# A nanobody series against a CdiI immunity protein domain

## The starting interface

The starting design was a 121-residue nanobody (VHH) that set all three CDR loops against its target, a CdiI immunity protein domain-containing protein. All structures and outcomes here were computed with a structural model and, though plausible, have not been verified by experiment.

Target sequence: MGFEGAVWRLMRQEELLGEIVIDEADFPWLNGRFVPTPTFSEVKPWFDASLALMEAEEYEQFDHAYERIADTLSLVAPSGPVAEFLLHISDDRAWFRWSDEPFGDG

Starting design: QVQLVESGGGVVQPGRSLRLSCAASGFIASFVVLGWYRQAPGKQRELVARILNYGNKTNYADSVKGRFTISRDNSKNTMYLQMNSLKPEDTAVYYCAATNSLRYISKLKYWGQGTQVTVSS

Folding the sequences together gives this model.
């Protein structure tokens, strides 16, 4: 598997918030173990809130809650930052999908 | 560009079934959300059914729960709406819609032209 063992990074500007060590791919989703830095605690409530809204099927509220994550954090593949991502983090797990195309177009 | 085309609408008697199809010009696996909306004359467009490409979670309007089923077939690049036990209140133009935005999953960007469903005796 070309993705297994790869390390993706969750960043706030140049500050590392955590790493995702990929252990499963289910296209278009990647799954992995999340290894936070201490600073992750500052943004953990954002991920908890957005995941709870996703699980409650409150998608309009999810979009609102997720804006903070999307606007201020970056997801960085081994090849570089991605343009868009939908990322969930719970406990020591992360699962996400991404796009190399910027949004704002159709 | 993404194009969505509905088919399968028609005129049916109450209590009968119809199956709507939505064909996409791109891969439907790449969409984050796919859904069906409907608009009756003089009314606003309303959600009928939605499916997320995230564990295949579904969401239905209360008025159709237990009667309608949304599904997708990635190999045929097609989304479906199975409509059972149709009622005159289900008469509307039905639209398929989708988004590939990972940022705004509730705001569907792409819309089909619509297919008419008429339920009358």
């Amino acid at each position: 598997m070309g993705f297994e063992g790869a390390v993706w990074r969750l960043m706030r500007q140049e500050e590392l918030l955590g790493e995702i060590v990929i252990d499963e791919a289910d296209f278009p989703w990647l799954n992995g173990r999340f290894v936070p830095t201490p600073t992750f605690s500052e943004v953990k409530p954002w991920f908890d809130a957005s995941l709870a809204l996703m699980e409650a099927e409150e998608y309009e509220q999810f979009d609102h809650a997720y804006e903070r994550i999307a606007d201020t954090l970056s997801l960085v593949a081994p090849s570089g930052p991605v343009a868009e991502f939908l990322l969930h983090i719970s406990d020591d797990r992360a699962w996400f999908r991404w796009s190399d195309e910027p949004f704002g177009d159709g | 560009q993404v194009q969505l085309v509905e088919s399968g609408g028609g005129v049916v008697q109450p209590g009968r079934s119809l199956r709507l199809s939505c064909a996409a010009s791109g891969f439907i696996a790449s969409f984050v959300v796919l859904g069906w909306y409907r608009q009756a004359p003089g009314k606003q467009r309303e959600l009928v059914a939605r499916i997320l490409n995230y564990g295949n979670k579904t969401n239905y309007a209360d008025s159709v729960k237990g009667r309608f089923t949304i599904s997708r077939d990635n190999s045929k690049n097609t989304m479906y709406l199975q409509m059972n036990s149709l009622k005159p209140e289900d008469t509307a133009v039905y639209y398929c819609a989708a988004t590939n935005s990972l940022r705004y999953i509730s705001k569907l960007k792409y819309w089909g032209q619509g297919t008419q469903v008429t339920v009358s005796s």

Residues are numbered sequentially along each chain, not by an antibody scheme.

In CDR3, L102 lay against target E84, F85, L86, R97 and W98, all on strands. The next residues met the target's helices: R103 touched A70 and formed a salt bridge with D71, Y104 rested on D63, I105 contacted M54, Y59 and F62, and S106 hydrogen bonded to D63.

In CDR2, R50 and L52 leaned on target Y59, and R50 paired with target E60. Binder N53 made a backbone hydrogen bond with target W29, while binder Y54 sat among target W29, M54, H88 and W95. In CDR1, S30 made a backbone hydrogen bond with target R97.

Each step was compared with the parent, the best design up to that point.

## The target's helices and aromatic patch

Step 1, S106R in CDR3, sharply decreased predicted affinity. The serine had fitted against target Y59 and E60, with side-chain and backbone hydrogen bonds to D63. With arginine, the binder could not be placed reliably. A long cation probably could not reproduce that close fit, even beside acidic residues.

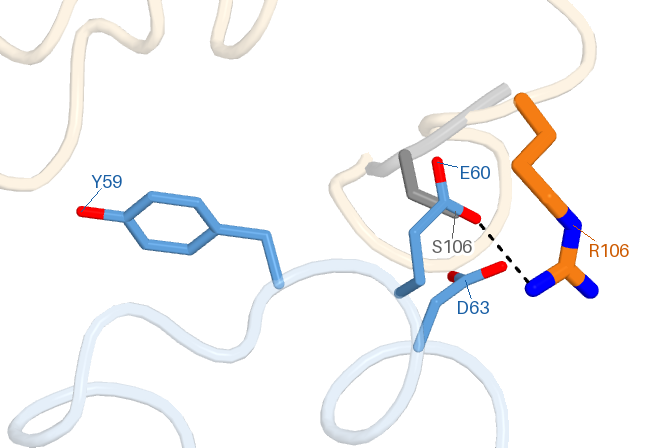
Binder S106R is shown with target Y59, E60 and D63, with the old side chain gray, the new one orange and target residues blue. Here and below, any dashes link polar atoms that lie close in one sampled model; the text follows the consensus of the predictions, so the two can differ.

Step 2 paired N53T with Y54F in CDR2, and predicted affinity decreased. Threonine lost the backbone bond to target W29. Phenylalanine kept only W29 of the tyrosine's packing partners and had no hydroxyl to bond with target W95. The salt bridge from binder R50 also disappeared. The cost could not be divided between the two substitutions.

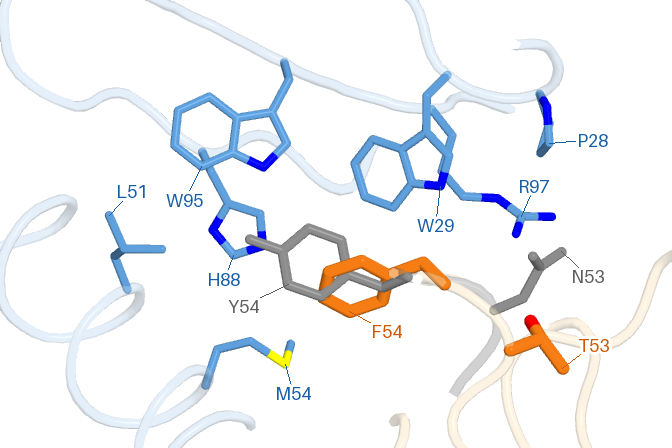
Binder N53T and Y54F are shown near target W29, H88, W95 and R97.

In step 3, K107L and Y110F left predicted affinity about the same. At CDR3 position 107, lysine and leucine both only grazed target D63, and neither ring at 110 made a lasting contact. There was apparently little here to lose, and the parent was retained.

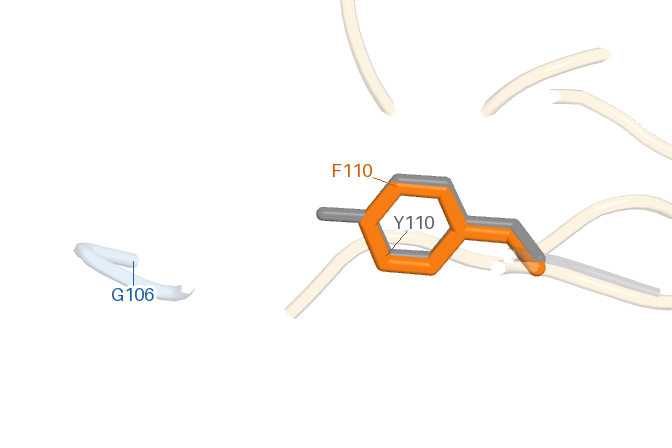
Binder Y110F is shown with target G106.

Predicted affinity fell with Y54A in step 4. Alanine still touched target W29 but no longer reached M54, H88 or W95, and binder R50 and N53 lost their polar contacts. This single substitution showed that the tyrosine mattered, probably because its ring and hydroxyl extended across the aromatic patch.

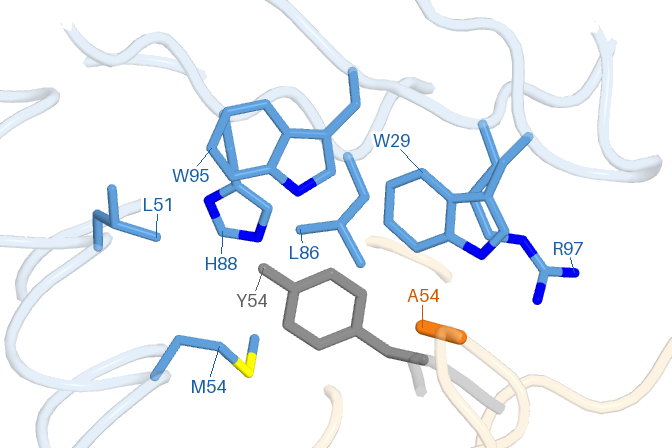
Binder Y54A is shown among target W29, M54, H88 and W95.

Step 5 combined V32N in CDR1 with Y54S and also decreased predicted affinity. N32 gained a hydrogen bond to target R97, and CDR3 gained bonds to target E84. However, serine packed only against target W29, and binder S30 and N53 lost their backbone bonds. A hydroxyl on a short side chain appeared to be no replacement for tyrosine.

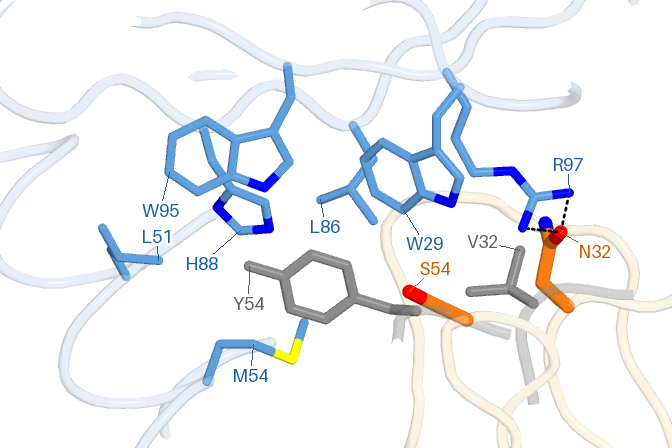
Binder V32N and Y54S are shown near target W29, L86, W95 and R97.

L52G, in step 6, made no appreciable difference to predicted affinity and was not kept. Glycine gave up the leucine's packing against target M54 and Y59, and the R50 salt bridge was lost. New contacts may have compensated, as binder V33 reached target Y59 and binder A29 reached target F27.

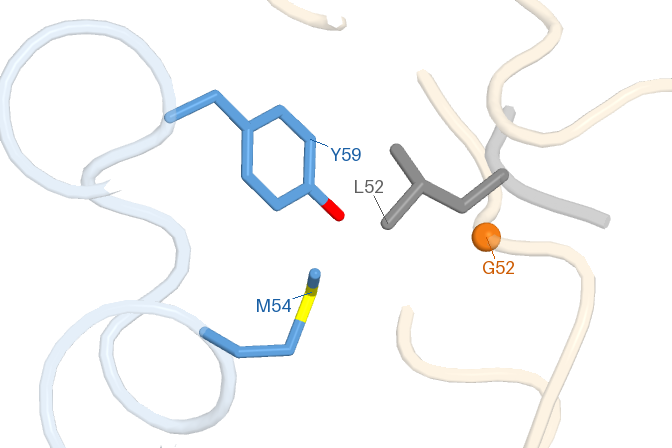
Binder L52G is shown beside target M54 and Y59.

## The charged residues around the site

Step 7 introduced R103I and K109T in CDR3, with a large decrease in predicted affinity. R103 had formed a salt bridge with target D71, whereas K109 had only brushed target G104 and D105. The variant had no dependable binding pose. Loss of the charge pair was the likelier cause, although this step did not isolate it.

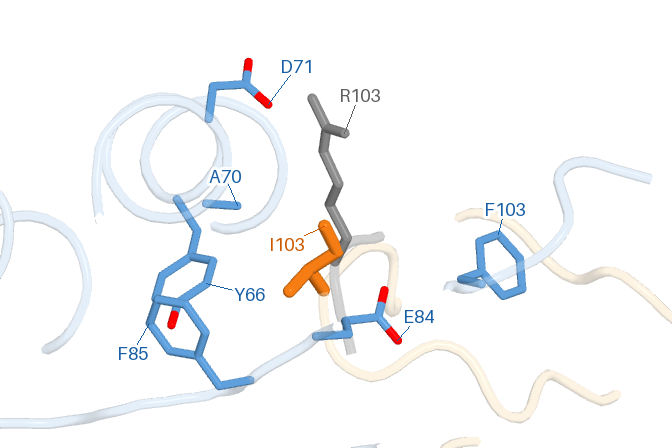
Binder R103I is shown near target Y66, A70 and D71.

With R50Y and N59E in step 8, predicted affinity dropped steeply. Tyrosine packed against target Y59 and hydrogen bonded to it, but could not replace the salt bridge to E60. The new binder E59 sat close to target E57, and binder L102 lost a backbone bond to target E84. Making CDR2 more negative beside this acidic stretch probably caused repulsion.

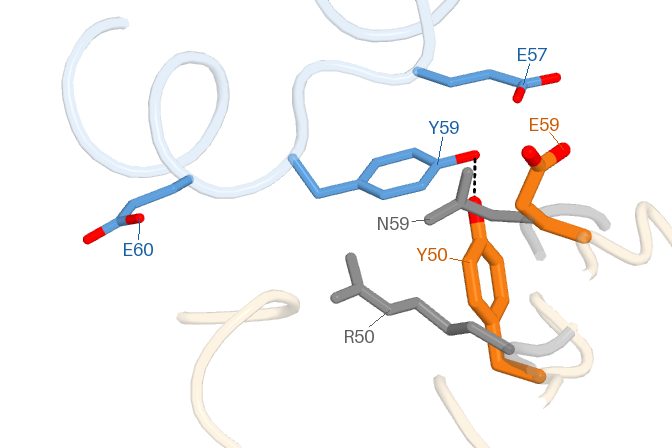
Binder R50Y and N59E are shown with target E57, Y59 and E60.

Step 9, S30Y, left predicted affinity essentially level, and the parent stayed. The bond to target R97 survived, as suits a contact made through the backbone. Binder N59 gained a hydrogen bond to target E57 while R50 lost its salt bridge, suggesting that the bridge was not indispensable.

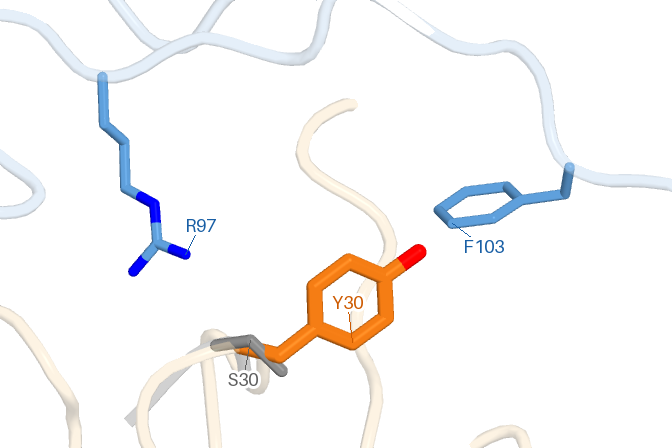
Binder S30Y is shown near target R97 and F103.

In step 10, S101V and S106G greatly decreased predicted affinity. S101 had made only slight contact with target E84, but S106 had hydrogen bonded to target D63. No convincing pose emerged for the variant. Glycine removed a bonding hydroxyl and may have loosened CDR3, though the valine could also have disturbed the loop.

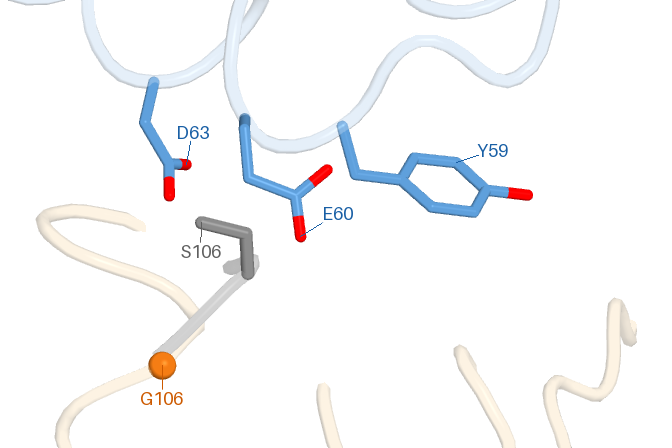
Binder S106G is shown with target Y59, E60 and D63.

## CDR1 and the target's strands

Step 11 made A29E and F31E, and predicted affinity decreased sharply. Both original residues had touched the target only lightly. E31 formed a salt bridge with target R97, but hydrogen bonds from binder S30, N53 and Y54 to target R97, W29 and W95, respectively, were lost. The glutamates may have shifted CDR1 and CDR2 at a cost that one charge pair could not repay.

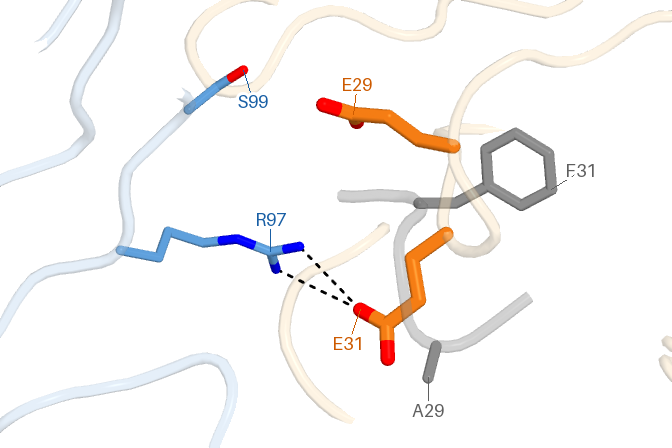
Binder A29E and F31E are shown near target R97 and S99.

Predicted affinity held steady with A29H and S30H in step 12. H29 picked up packing against target F27, and H30 preserved the backbone bond to target R97. Both positions seemed to have room for larger residues, but the pair was not carried forward.

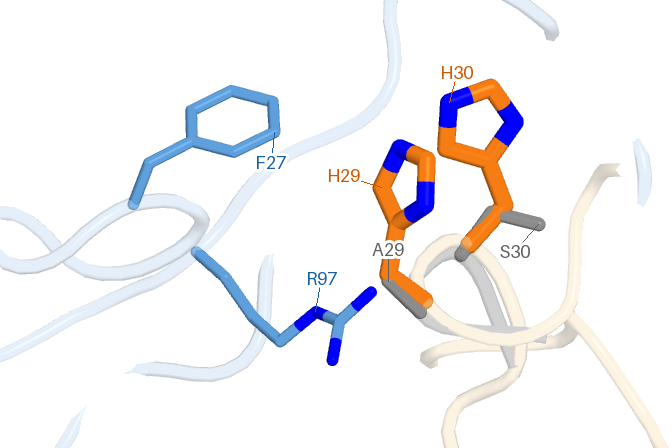
Binder A29H and S30H are shown with target F27 and R97.

S101P in step 13 caused a large decrease in predicted affinity. The serine's marginal contact with target E84 did not explain this, and the variant's position on the target was uncertain. Proline restricts the backbone and lacks an amide hydrogen, so it may have distorted CDR3 just ahead of L102.

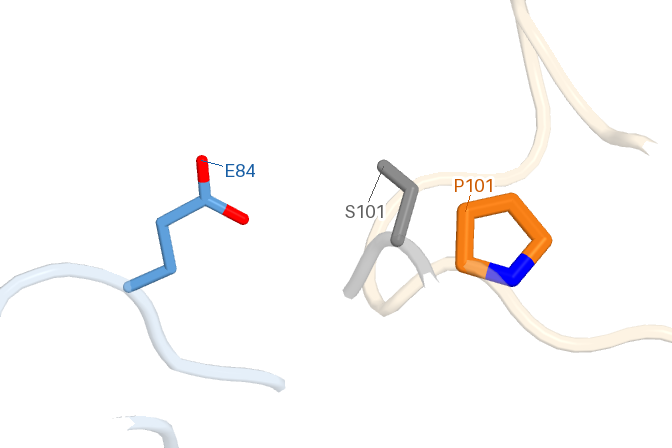
Binder S101P is shown beside target E84.

## CDR2 and CDR3 across strands and helices

Step 14 combined N53T with N100D and increased predicted affinity, making this variant the parent. T53 gave up the backbone bond to target W29, D100 had no persistent contact, and binder L52 and Y54 lost some packing. The gain was a hydrogen bond from binder Y104 to target E67. The benefit may therefore have been indirect, but the contacts explained it poorly, and neither substitution was tested alone.

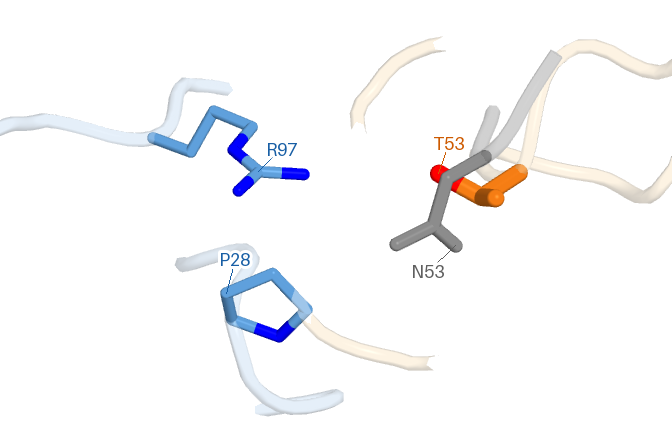
Binder N53T is shown near target P28 and R97.

In step 15, R103V lowered predicted affinity by a wide margin. The parent's arginine had lain against target A70 and F103 and paired with D71; with valine, the complex could not be modelled with confidence. Together with step 7, this suggested that a branched hydrocarbon lacked the reach and charge needed here.

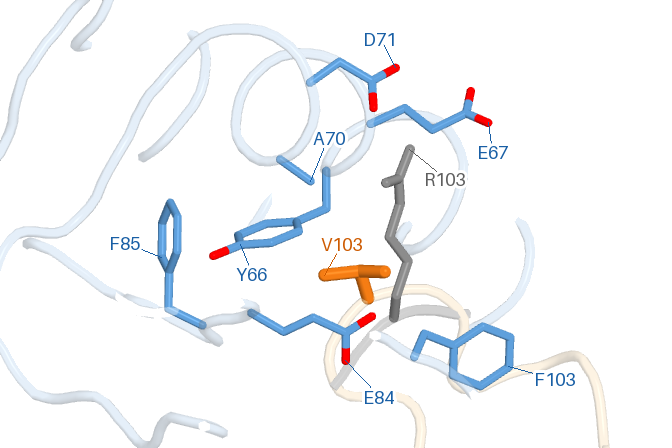
Binder R103V is shown among target A70, D71 and F103.

Step 16, L52F with L102W, strongly decreased predicted affinity. F52 contacted target Y59 instead of M54. W102 kept the leucine's partners, added target L86 and F103, and hydrogen bonded to the backbone of F85. Meanwhile, binder Y104 lost its hold on target D63 and E67. The added bulk may have drawn CDR3 away from the helix, although either substitution could have contributed.

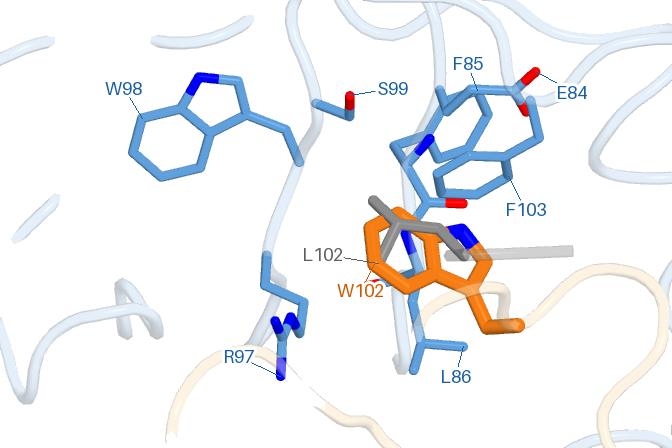
Binder L102W is shown with target E84, F85, L86, R97, W98 and F103.

## Around target Y59 and R97

Predicted affinity increased in step 17 with A29D and L52M, and both were carried forward. D29, like alanine, only skimmed target P28 and R97. Methionine contacted both target M54 and Y59, where the parent's leucine had reached only M54. Its flexible, nonpolar chain was a plausible source of the gain, though a contribution from D29 could not be excluded.

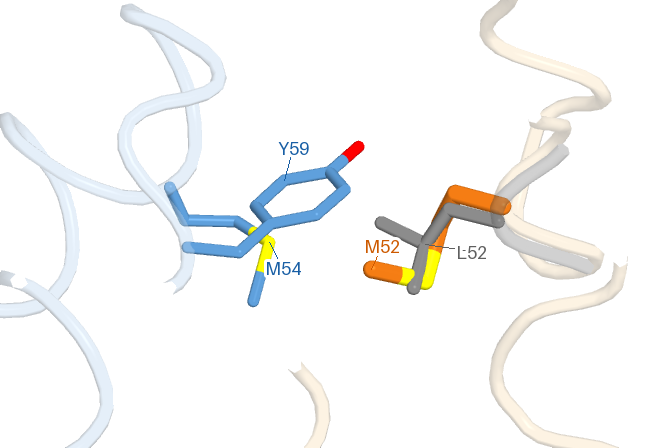
Binder L52M is shown beside target M54 and Y59.

Step 18, V33L in CDR1, raised predicted affinity and became the parent. Valine had made no stable contact, whereas leucine, one carbon longer, reached target Y59. Binder L102 also regained target L86. This added nonpolar packing apparently outweighed the loss of a hydrogen bond from binder N59 to target E57 and of contact between binder I105 and target M54.

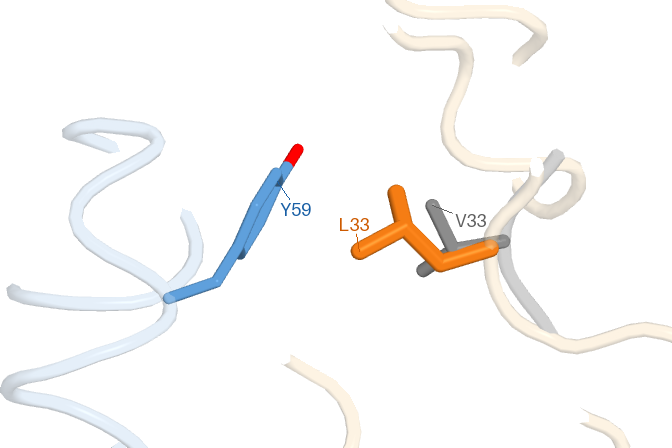
Binder V33L is shown with target Y59.

With S30R in step 19, predicted affinity was about unchanged, so serine stayed. Arginine kept the backbone bond to target R97, although a similar bond from binder F31 was lost. As with tyrosine and histidine, the side chain at position 30 seemed to matter little.

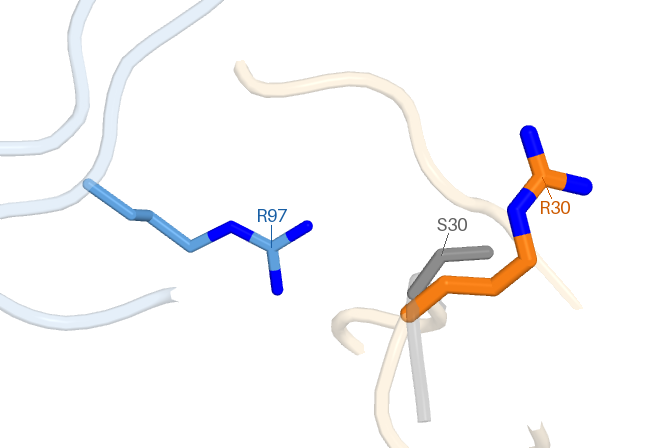
Binder S30R is shown beside target R97.

## The whole interface

The best design was the variant from step 18, carrying A29D, V33L, L52M, N53T and N100D. Its predicted affinity was far higher than that of the start, and its interface was modelled with confidence.

Final design: QVQLVESGGGVVQPGRSLRLSCAASGFIDSFVLLGWYRQAPGKQRELVARIMTYGNKTNYADSVKGRFTISRDNSKNTMYLQMNSLKPEDTAVYYCAATDSLRYISKLKYWGQGTQVTVSS

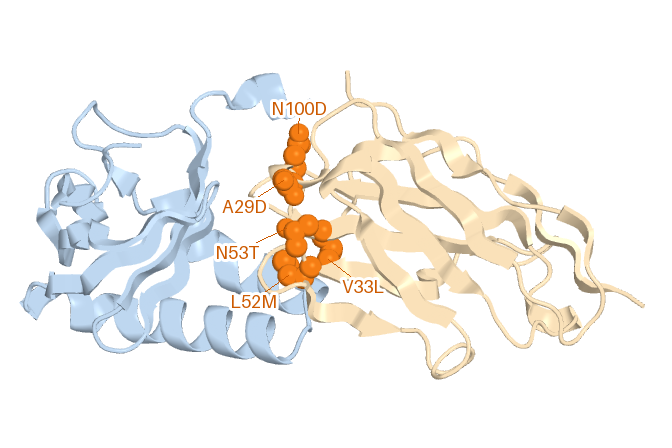
The final complex is shown with the target pale blue, the binder pale orange and side chains that differ from the start as orange spheres.

The predictions favored a CDR3 that bridged the target's strands and helices through binder positions 102 to 106. That meant leucine at 102 against the strands, arginine at 103 for target D71, tyrosine at 104 for target D63 and E67, isoleucine at 105 against target Y59 and F62, and a small, hydrogen-bonding serine at 106 for target D63. Positions 104 and 105 were never varied, so their roles were inferred from contacts alone.

Outside CDR3, they favored nonpolar side chains long enough to reach target Y59, as in binder L33 and M52, with R50 beside target E60 and a tyrosine at 54 against target W29 and W95. Binder position 30 bonded through its backbone and tolerated varied side chains.

The predictions argued against shrinking binder Y54, replacing R103 with a branched hydrophobic residue, placing proline at 101, or swapping S106 for a bulky residue. Paired substitutions also cautioned against glycine at 106, a more acidic CDR2 near target E57 and E60, glutamates at 29 and 31 together, and large aromatics at 52 and 102 together.